Client: The target is a DUF3024 domain-containing protein: MAFNDLEFHAVKKEVEAFVESRRPPVHIRPELDVAYKIDDQTIEILEVRPQWNGEPGEKMEHATAKITYVRSQKAWNVYWMRASLKWELYERAKTLGDALEIVRADQHGCFFG

The starting nanobody is: DVQLVESGGGLVQPGGSLRLSCAASGFTVLLHPMGWFRQAPGKEREFIGSIGAYLGNTFYAVSEKGRFTISRDNSKNTLYLQMNSLRPEDTAVYYCAARLNPGSREYYDYWGQGTLVTVSS

Structure prediction before any mutation:
Amino acid sequence: MAFNDLEFHAVKKEVEAFVESRRPPVHIRPELDVAYKIDDQTIEILEVRPQWNGEPGEKMEHATAKITYVRSQKAWNVYWMRASLKWELYERAKTLGDALEIVRADQHGCFFG
Amino acid sequence: DVQLVESGGGLVQPGGSLRLSCAASGFTVLLHPMGWFRQAPGKEREFIGSIGAYLGNTFYAVSEKGRFTISRDNSKNTLYLQMNSLRPEDTAVYYCAARLNPGSREYYDYWGQGTLVTVSS
């Protein structure tokens, strides 16, 4: 189910490049940043912010996009987070690059507001 | 304390233009997604458009067809709605809204009190 080592390195490299392109300047990052995580065959793109009504210095991560590779379909499913905090399928892509471009373009305001 | 205050509403003739302002306090407009909504009498609240955090990508409901423009002035911590080619059907109370808490059940969790726009001869 998880990516093998070769797959993982390729995915990580591509996702890291995407995330770095979305990060704000260093001086804004204490208030708003972008990160990712990879678990099994799923990538989450995260917004990082100070915890709302939390202790000073506390951060929270909020997943705004999820991309899951489906081996049986050889496709990348792109999900967006609904206000109900449930993932909804947005679009399927043939490659990871295409999936990341769907998130980058954000044509319907689903991923970044 | 978070507060959103809309202003700039009023009476305008059909075909006219109006710019609404949403002055924010208690948070930085640049860093949070914000949106404009309206509610005509007897109707449900309607999404007009939004602007994203930091990079400020805008998204508009299809129904407005390019007549409305969302912008912000970060030095004044204020969100704007420029409305052109106004029609009687645009008569409504206009609201600005902000997403401050990503964990909230509602996407926009803070709202202004609204400003009335009346489009009539």

Where do they meet?

Consultant: Numbering runs sequentially along each chain, without an antibody scheme. In CDR1, binder L31 rests against target E31, while its backbone and binder H32 hydrogen-bond to target R49. In CDR2, Y54 covers target P24, P25 and I28, and F59 meets target Q107 and H108. CDR3 lies against target W52, M60 and H62. These structures are computed, so every effect on binding is a prediction, not a measurement.

Client: Where does the first step, N101P with P102L, stand relative to the start?

Consultant: Behind it in predicted binding. Binder position 101 leaves target W52, and 102 keeps target M60 but loses H62. New contacts from binder G103 and S104 apparently fail to compensate. The starting design remains the current lead.

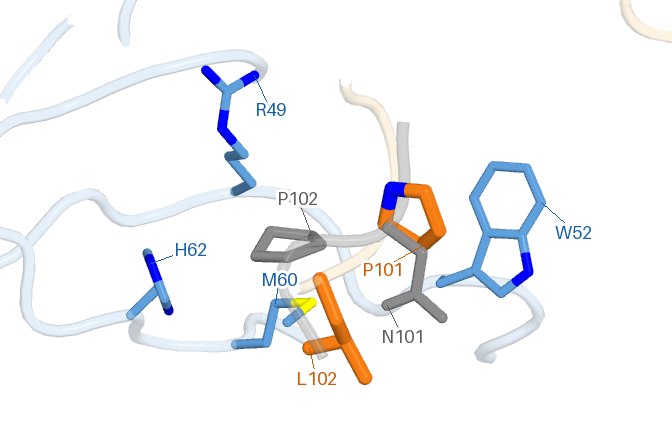
N101P and P102L near target W52, M60 and H62, with old side chains gray, new ones orange and target residues blue. In every panel, a dashed line is a polar contact in that particular model; the text follows the consensus of the predictions, so the two can differ.

Client: H32Y with G103I: keep or toss?

Consultant: Either; predicted binding is about the same, so the lead stays. Binder Y32 lies against target R49 where histidine makes a hydrogen bond, possibly an even trade. Binder position 103 goes from grazing target L85 to grazing H62.

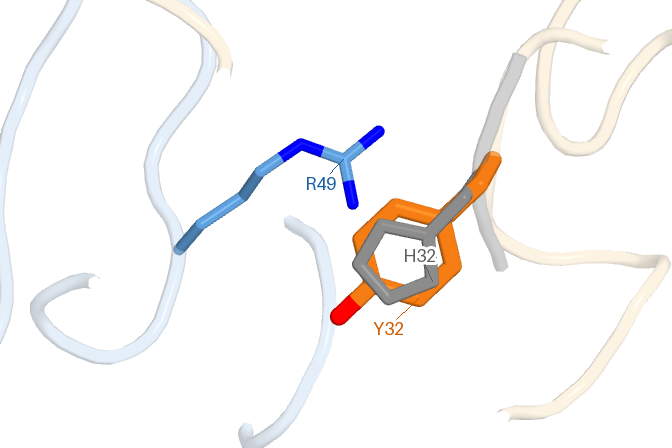
H32Y beside target R49.

Client: Does combining L100I, N101G and P102F raise, lower or preserve binding?

Consultant: It is predicted to preserve it, and the lead is unchanged. Binder positions 100 and 101 release target W52, and F102 retains H62 but not M60. Binder S104 gains hydrogen bonds to the backbone of target M81 and A83, which may offset those losses.

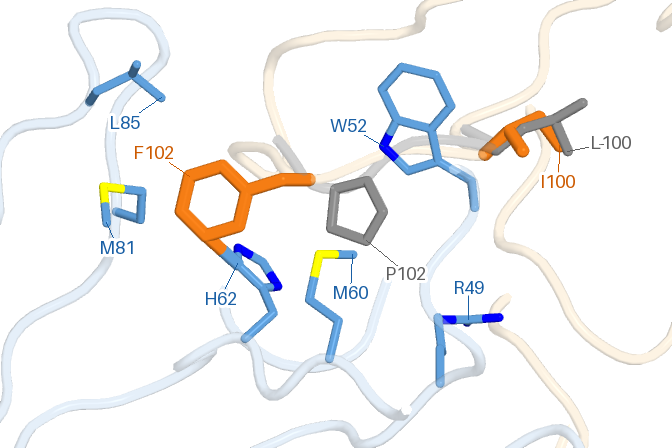
L100I and P102F near target W52, M60 and H62.

Client: Is L31G with R99H and N101W an upgrade?

Consultant: No, a large predicted downgrade, and it is dropped. In the lead, binder L31 contacts target E31, N101 contacts target W52, and R99 skims target H62. The variant cannot be placed reliably on the target, and no single substitution can be blamed.

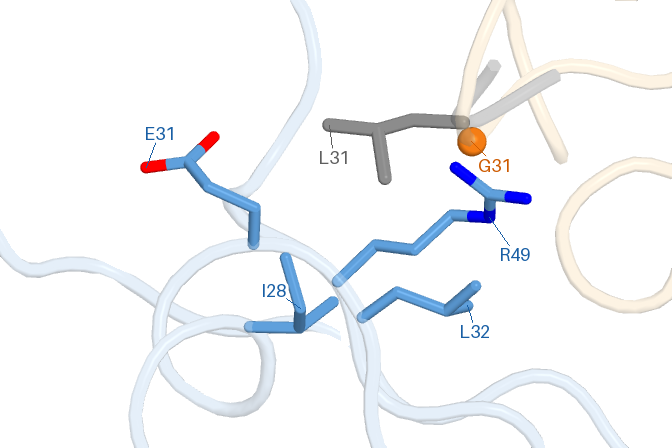
L31G overlaid on the earlier pose, near target I28, E31, L32 and R49.

Client: F59W would impair recognition of the target. True?

Consultant: Not true; predicted recognition improves, making this the current lead. The binder's phenylalanine touches target Q107 and H108. Tryptophan spreads across target D106, H108, G109, F112 and G113 and hydrogen-bonds to the D106 backbone. Its larger ring and NH donor probably both suit this loop.

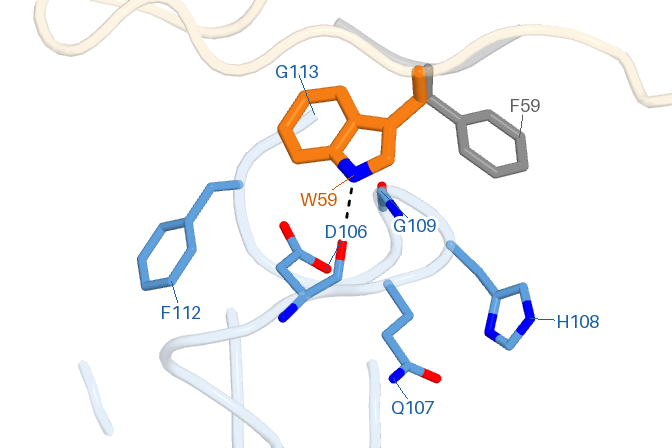
F59W among target D106, Q107, H108, G109, F112 and G113.

Client: Where does L31N stand against the current lead?

Consultant: Far behind in predicted binding, so leucine stays. Binder L31 sits against target E31 and bonds through its backbone to R49, whereas the variant has no dependable binding geometry. Asparagine is similar in size but polar, suggesting that this position needs a hydrophobic side chain.

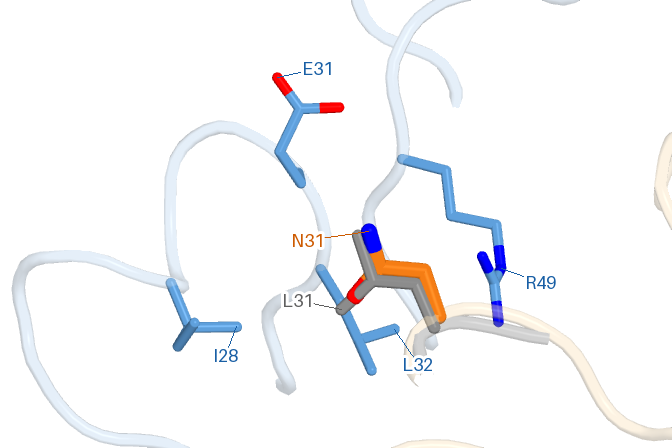
L31N overlaid on the earlier pose, near target I28, E31, L32 and R49.

Client: L55F with G103R: keep or toss?

Consultant: Keep both; modeled binding improves. Binder F55 settles against target R22, which leucine only brushes, and aromatic rings often pair well with arginine. Binder R103 reaches target M60 and hydrogen-bonds to the E61 backbone, where glycine hardly engages. Either could explain the gain, which comes despite binder S50 losing its bond to target G113.

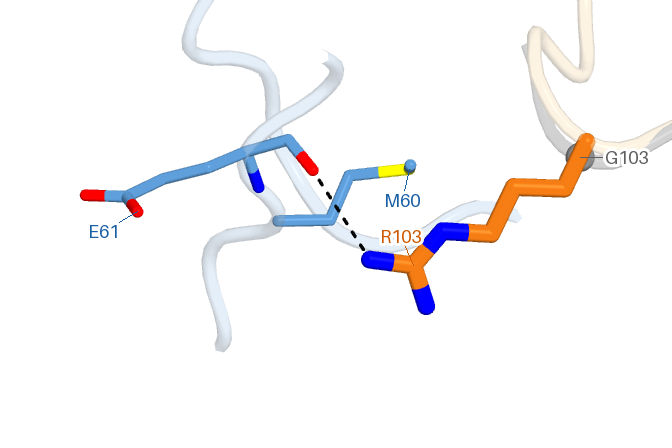
G103R beside target M60 and E61.

Client: Indicate whether L31I with R105P raises, lowers or preserves binding.

Consultant: Raises it, by prediction, and both carry forward. Binder I31 keeps leucine's contacts and adds target L32. Binder P105 nestles against target W80 and C110, whereas arginine merely grazes A83. Binder R99 also gains a bond to the target G113 backbone, and R103 trades target M60 and E61 for a hydrogen bond to H62. The substitutions' contributions cannot be separated.

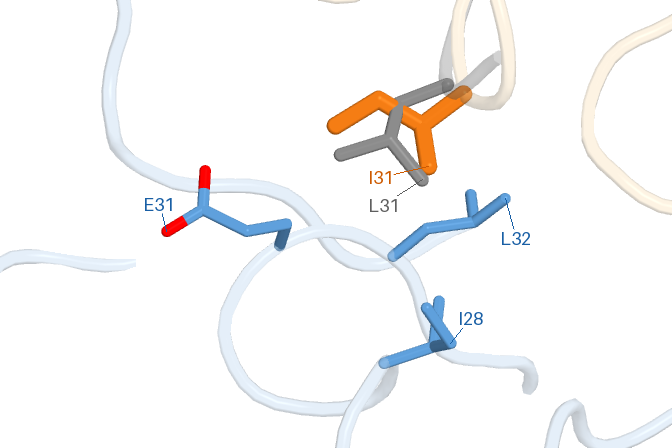
L31I beside target I28, E31 and L32.

Client: Is I31D with F55E an upgrade?

Consultant: No, a steep computed downgrade, so the lead stands. Acids replace the hydrophobic binder residues lying against target E31, L32 and R22, and no trustworthy placement emerges. Lost packing and repulsion from target E31 are plausible causes.

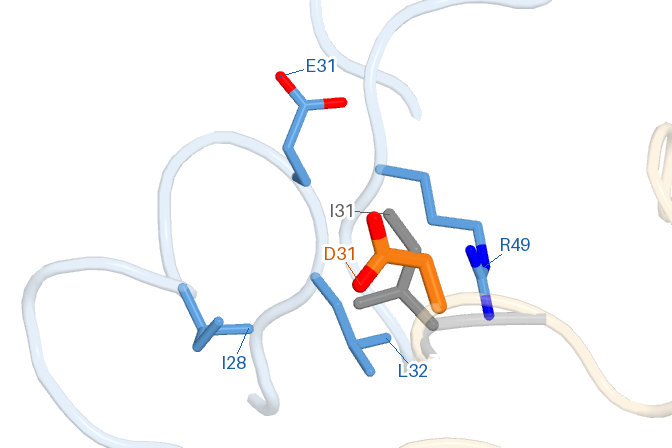
I31D overlaid on the earlier pose, near target I28, E31, L32 and R49.

Client: I31L, N57D and P102G together would impair recognition. True?

Consultant: Not true; recognition is expected to improve, and this becomes the current lead. Binder D57 forms a salt bridge with target R22, where asparagine has no lasting contact. Restored L31 gives up target L32, and G102 loses most of proline's contact with target R49, M60 and H62. Binder P33 now meets target G113. The salt bridge is an appealing explanation, but this step does not isolate it.

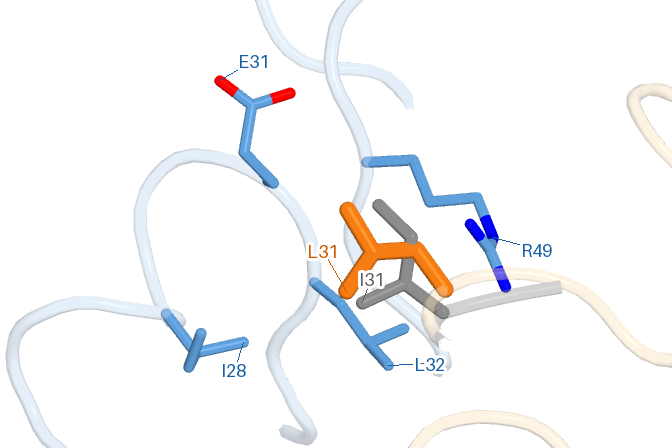
I31L near target I28, E31, L32 and R49.

Client: Where does L31D stand relative to that lead?

Consultant: Behind it in modeled binding, so it is set aside. The backbone bond to target R49 survives, but a negative charge replaces leucine beside target E31, and binder D57 loses its salt bridge. Repulsion probably contributes, though neutral asparagine also fares badly here, so lost hydrophobic contact likely matters too.

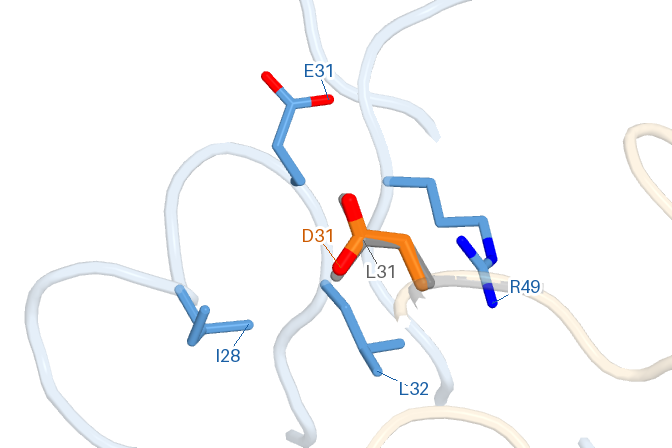
L31D near target I28, E31, L32 and R49.

Client: G52I, D57Y and S104N: keep or toss?

Consultant: Toss; predicted binding worsens greatly. Binder Y57 forfeits the salt bridge to target R22. Binder N104 still touches target M81 and R82 but lacks serine's bonds to the M81 and A83 backbone. Binder I52 presses on target F112, which glycine scarcely reaches, while W59 loses F112 and its bond to target D106, suggesting crowding.

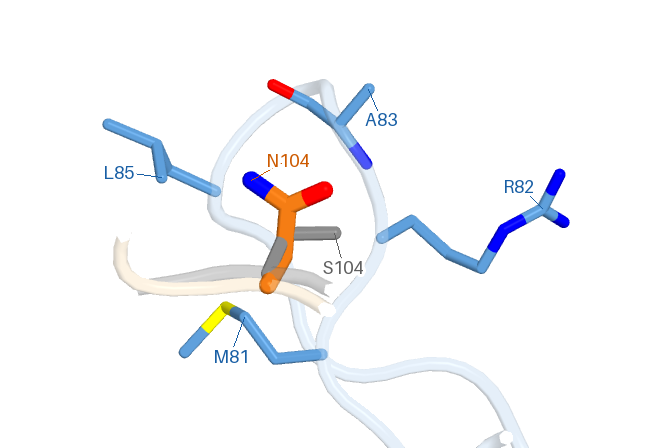
S104N near target M81, R82, A83 and L85.

Client: Does R103H raise, lower or preserve binding?

Consultant: Preserves it, as predicted, and the lead keeps arginine. Both binder side chains lean on target H62, so arginine's length and charge appear dispensable here.

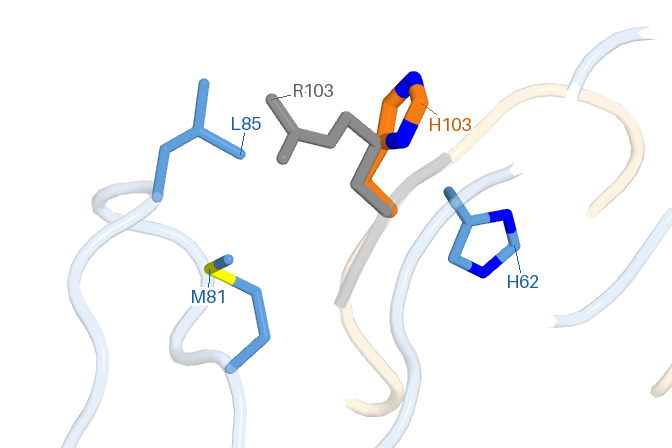
R103H near target H62, M81 and L85.

Client: Is L31K with G52S and R103K an upgrade?

Consultant: No, a major predicted downgrade, and none is kept. Binder K31 adds a salt bridge to target E31, K103 adds target M60 and L85, and S52, like glycine, only skims target F112. However, binder P33, F55 and W59 lose contact with target G113, R23 and F112, respectively. A new charge pair apparently cannot repay that wider loosening.

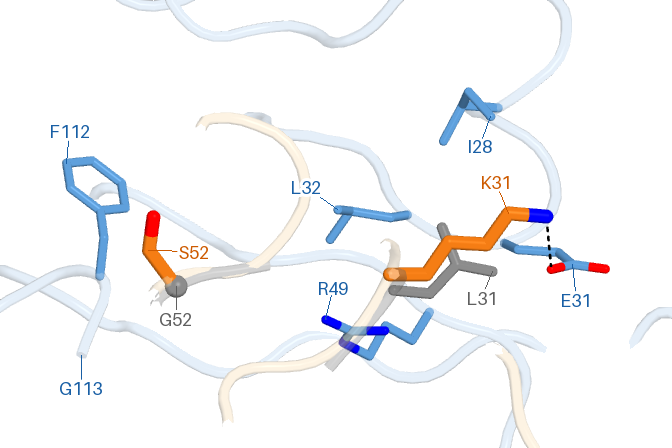
L31K and G52S near target E31, R49, F112 and G113.

Client: H32D with G52I would impair recognition. True?

Consultant: True, predicted recognition is severely impaired, so the lead holds. Binder D32 turns the hydrogen bond with target R49 into a salt bridge, and I52 pushes against target F112 and G113. Yet binder P33 leaves target G113, F55 leaves target R23, and D57 loses its salt bridge. Bulk at binder position 52 may displace its neighbors, although it is never changed alone.

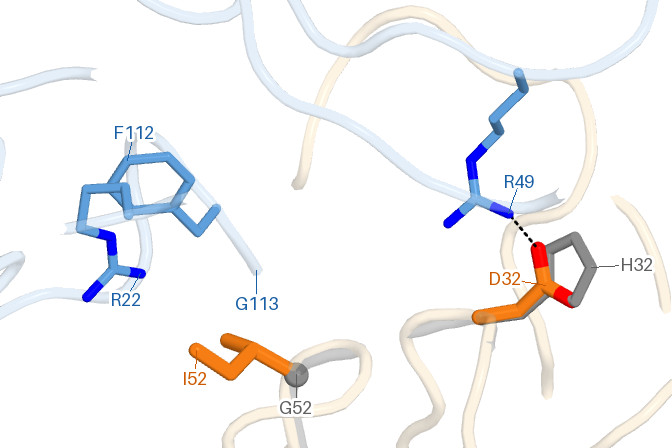
H32D and G52I with target R22, R49, F112 and G113.

Client: Where does W59T with R103F stand against the current lead?

Consultant: Behind it in predicted binding. Binder T59 keeps target H108 and G109 and bonds to the G109 backbone, but gives up D106, F112 and G113. Binder P33 also loses target G113. Binder F103 adds target M60 and L85, seemingly too little to replace tryptophan's coverage.

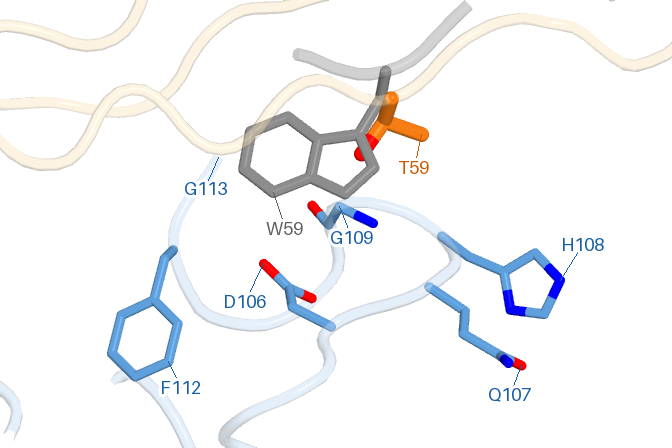
W59T among target D106, H108, G109, F112 and G113.

Client: Which design is best overall?

Consultant: The lead from step ten, predicted to bind far better than the start. It carries L55F, N57D, F59W, P102G, G103R and R105P: DVQLVESGGGLVQPGGSLRLSCAASGFTVLLHPMGWFRQAPGKEREFIGSIGAYFGDTWYAVSEKGRFTISRDNSKNTLYLQMNSLRPEDTAVYYCAARLNGRSPEYYDYWGQGTLVTVSS

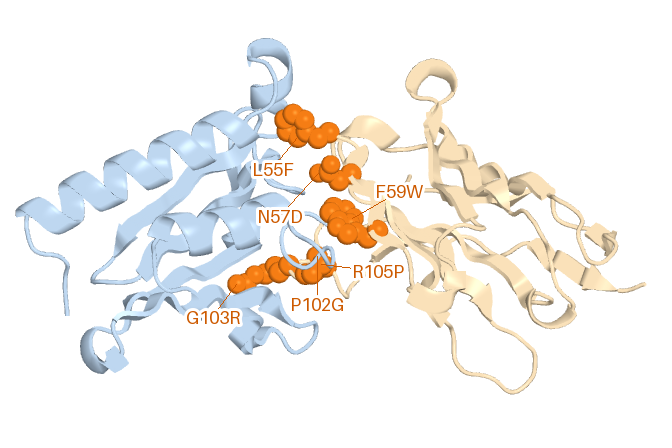
The final complex, with the target pale blue, the binder pale orange and side chains that differ from the start as orange spheres.

Client: What does this target want from a binder?

Consultant: Single substitutions give the clearest lessons. The predictions favor tryptophan at binder position 59, spanning the target loop from D106 to G113, and a hydrophobic residue at 31, where leucine or isoleucine lies against target E31.

Combined steps suggest an aromatic residue at binder 55 and an acid at 57 around target R22, serine at 104 for the backbone of target M81 and A83, and proline at 105 against target W80 and C110. Binder Y54 covers target P24, P25 and I28, and binder E106 pairs with target R82, though neither is varied. Binder 103 accepts arginine or histidine.

The predictions disfavor glycine, polar or charged residues at binder 31, a smaller side chain at 59 and, less certainly, anything larger than glycine at 52. They also weigh against adding a salt bridge at the expense of the surrounding contacts.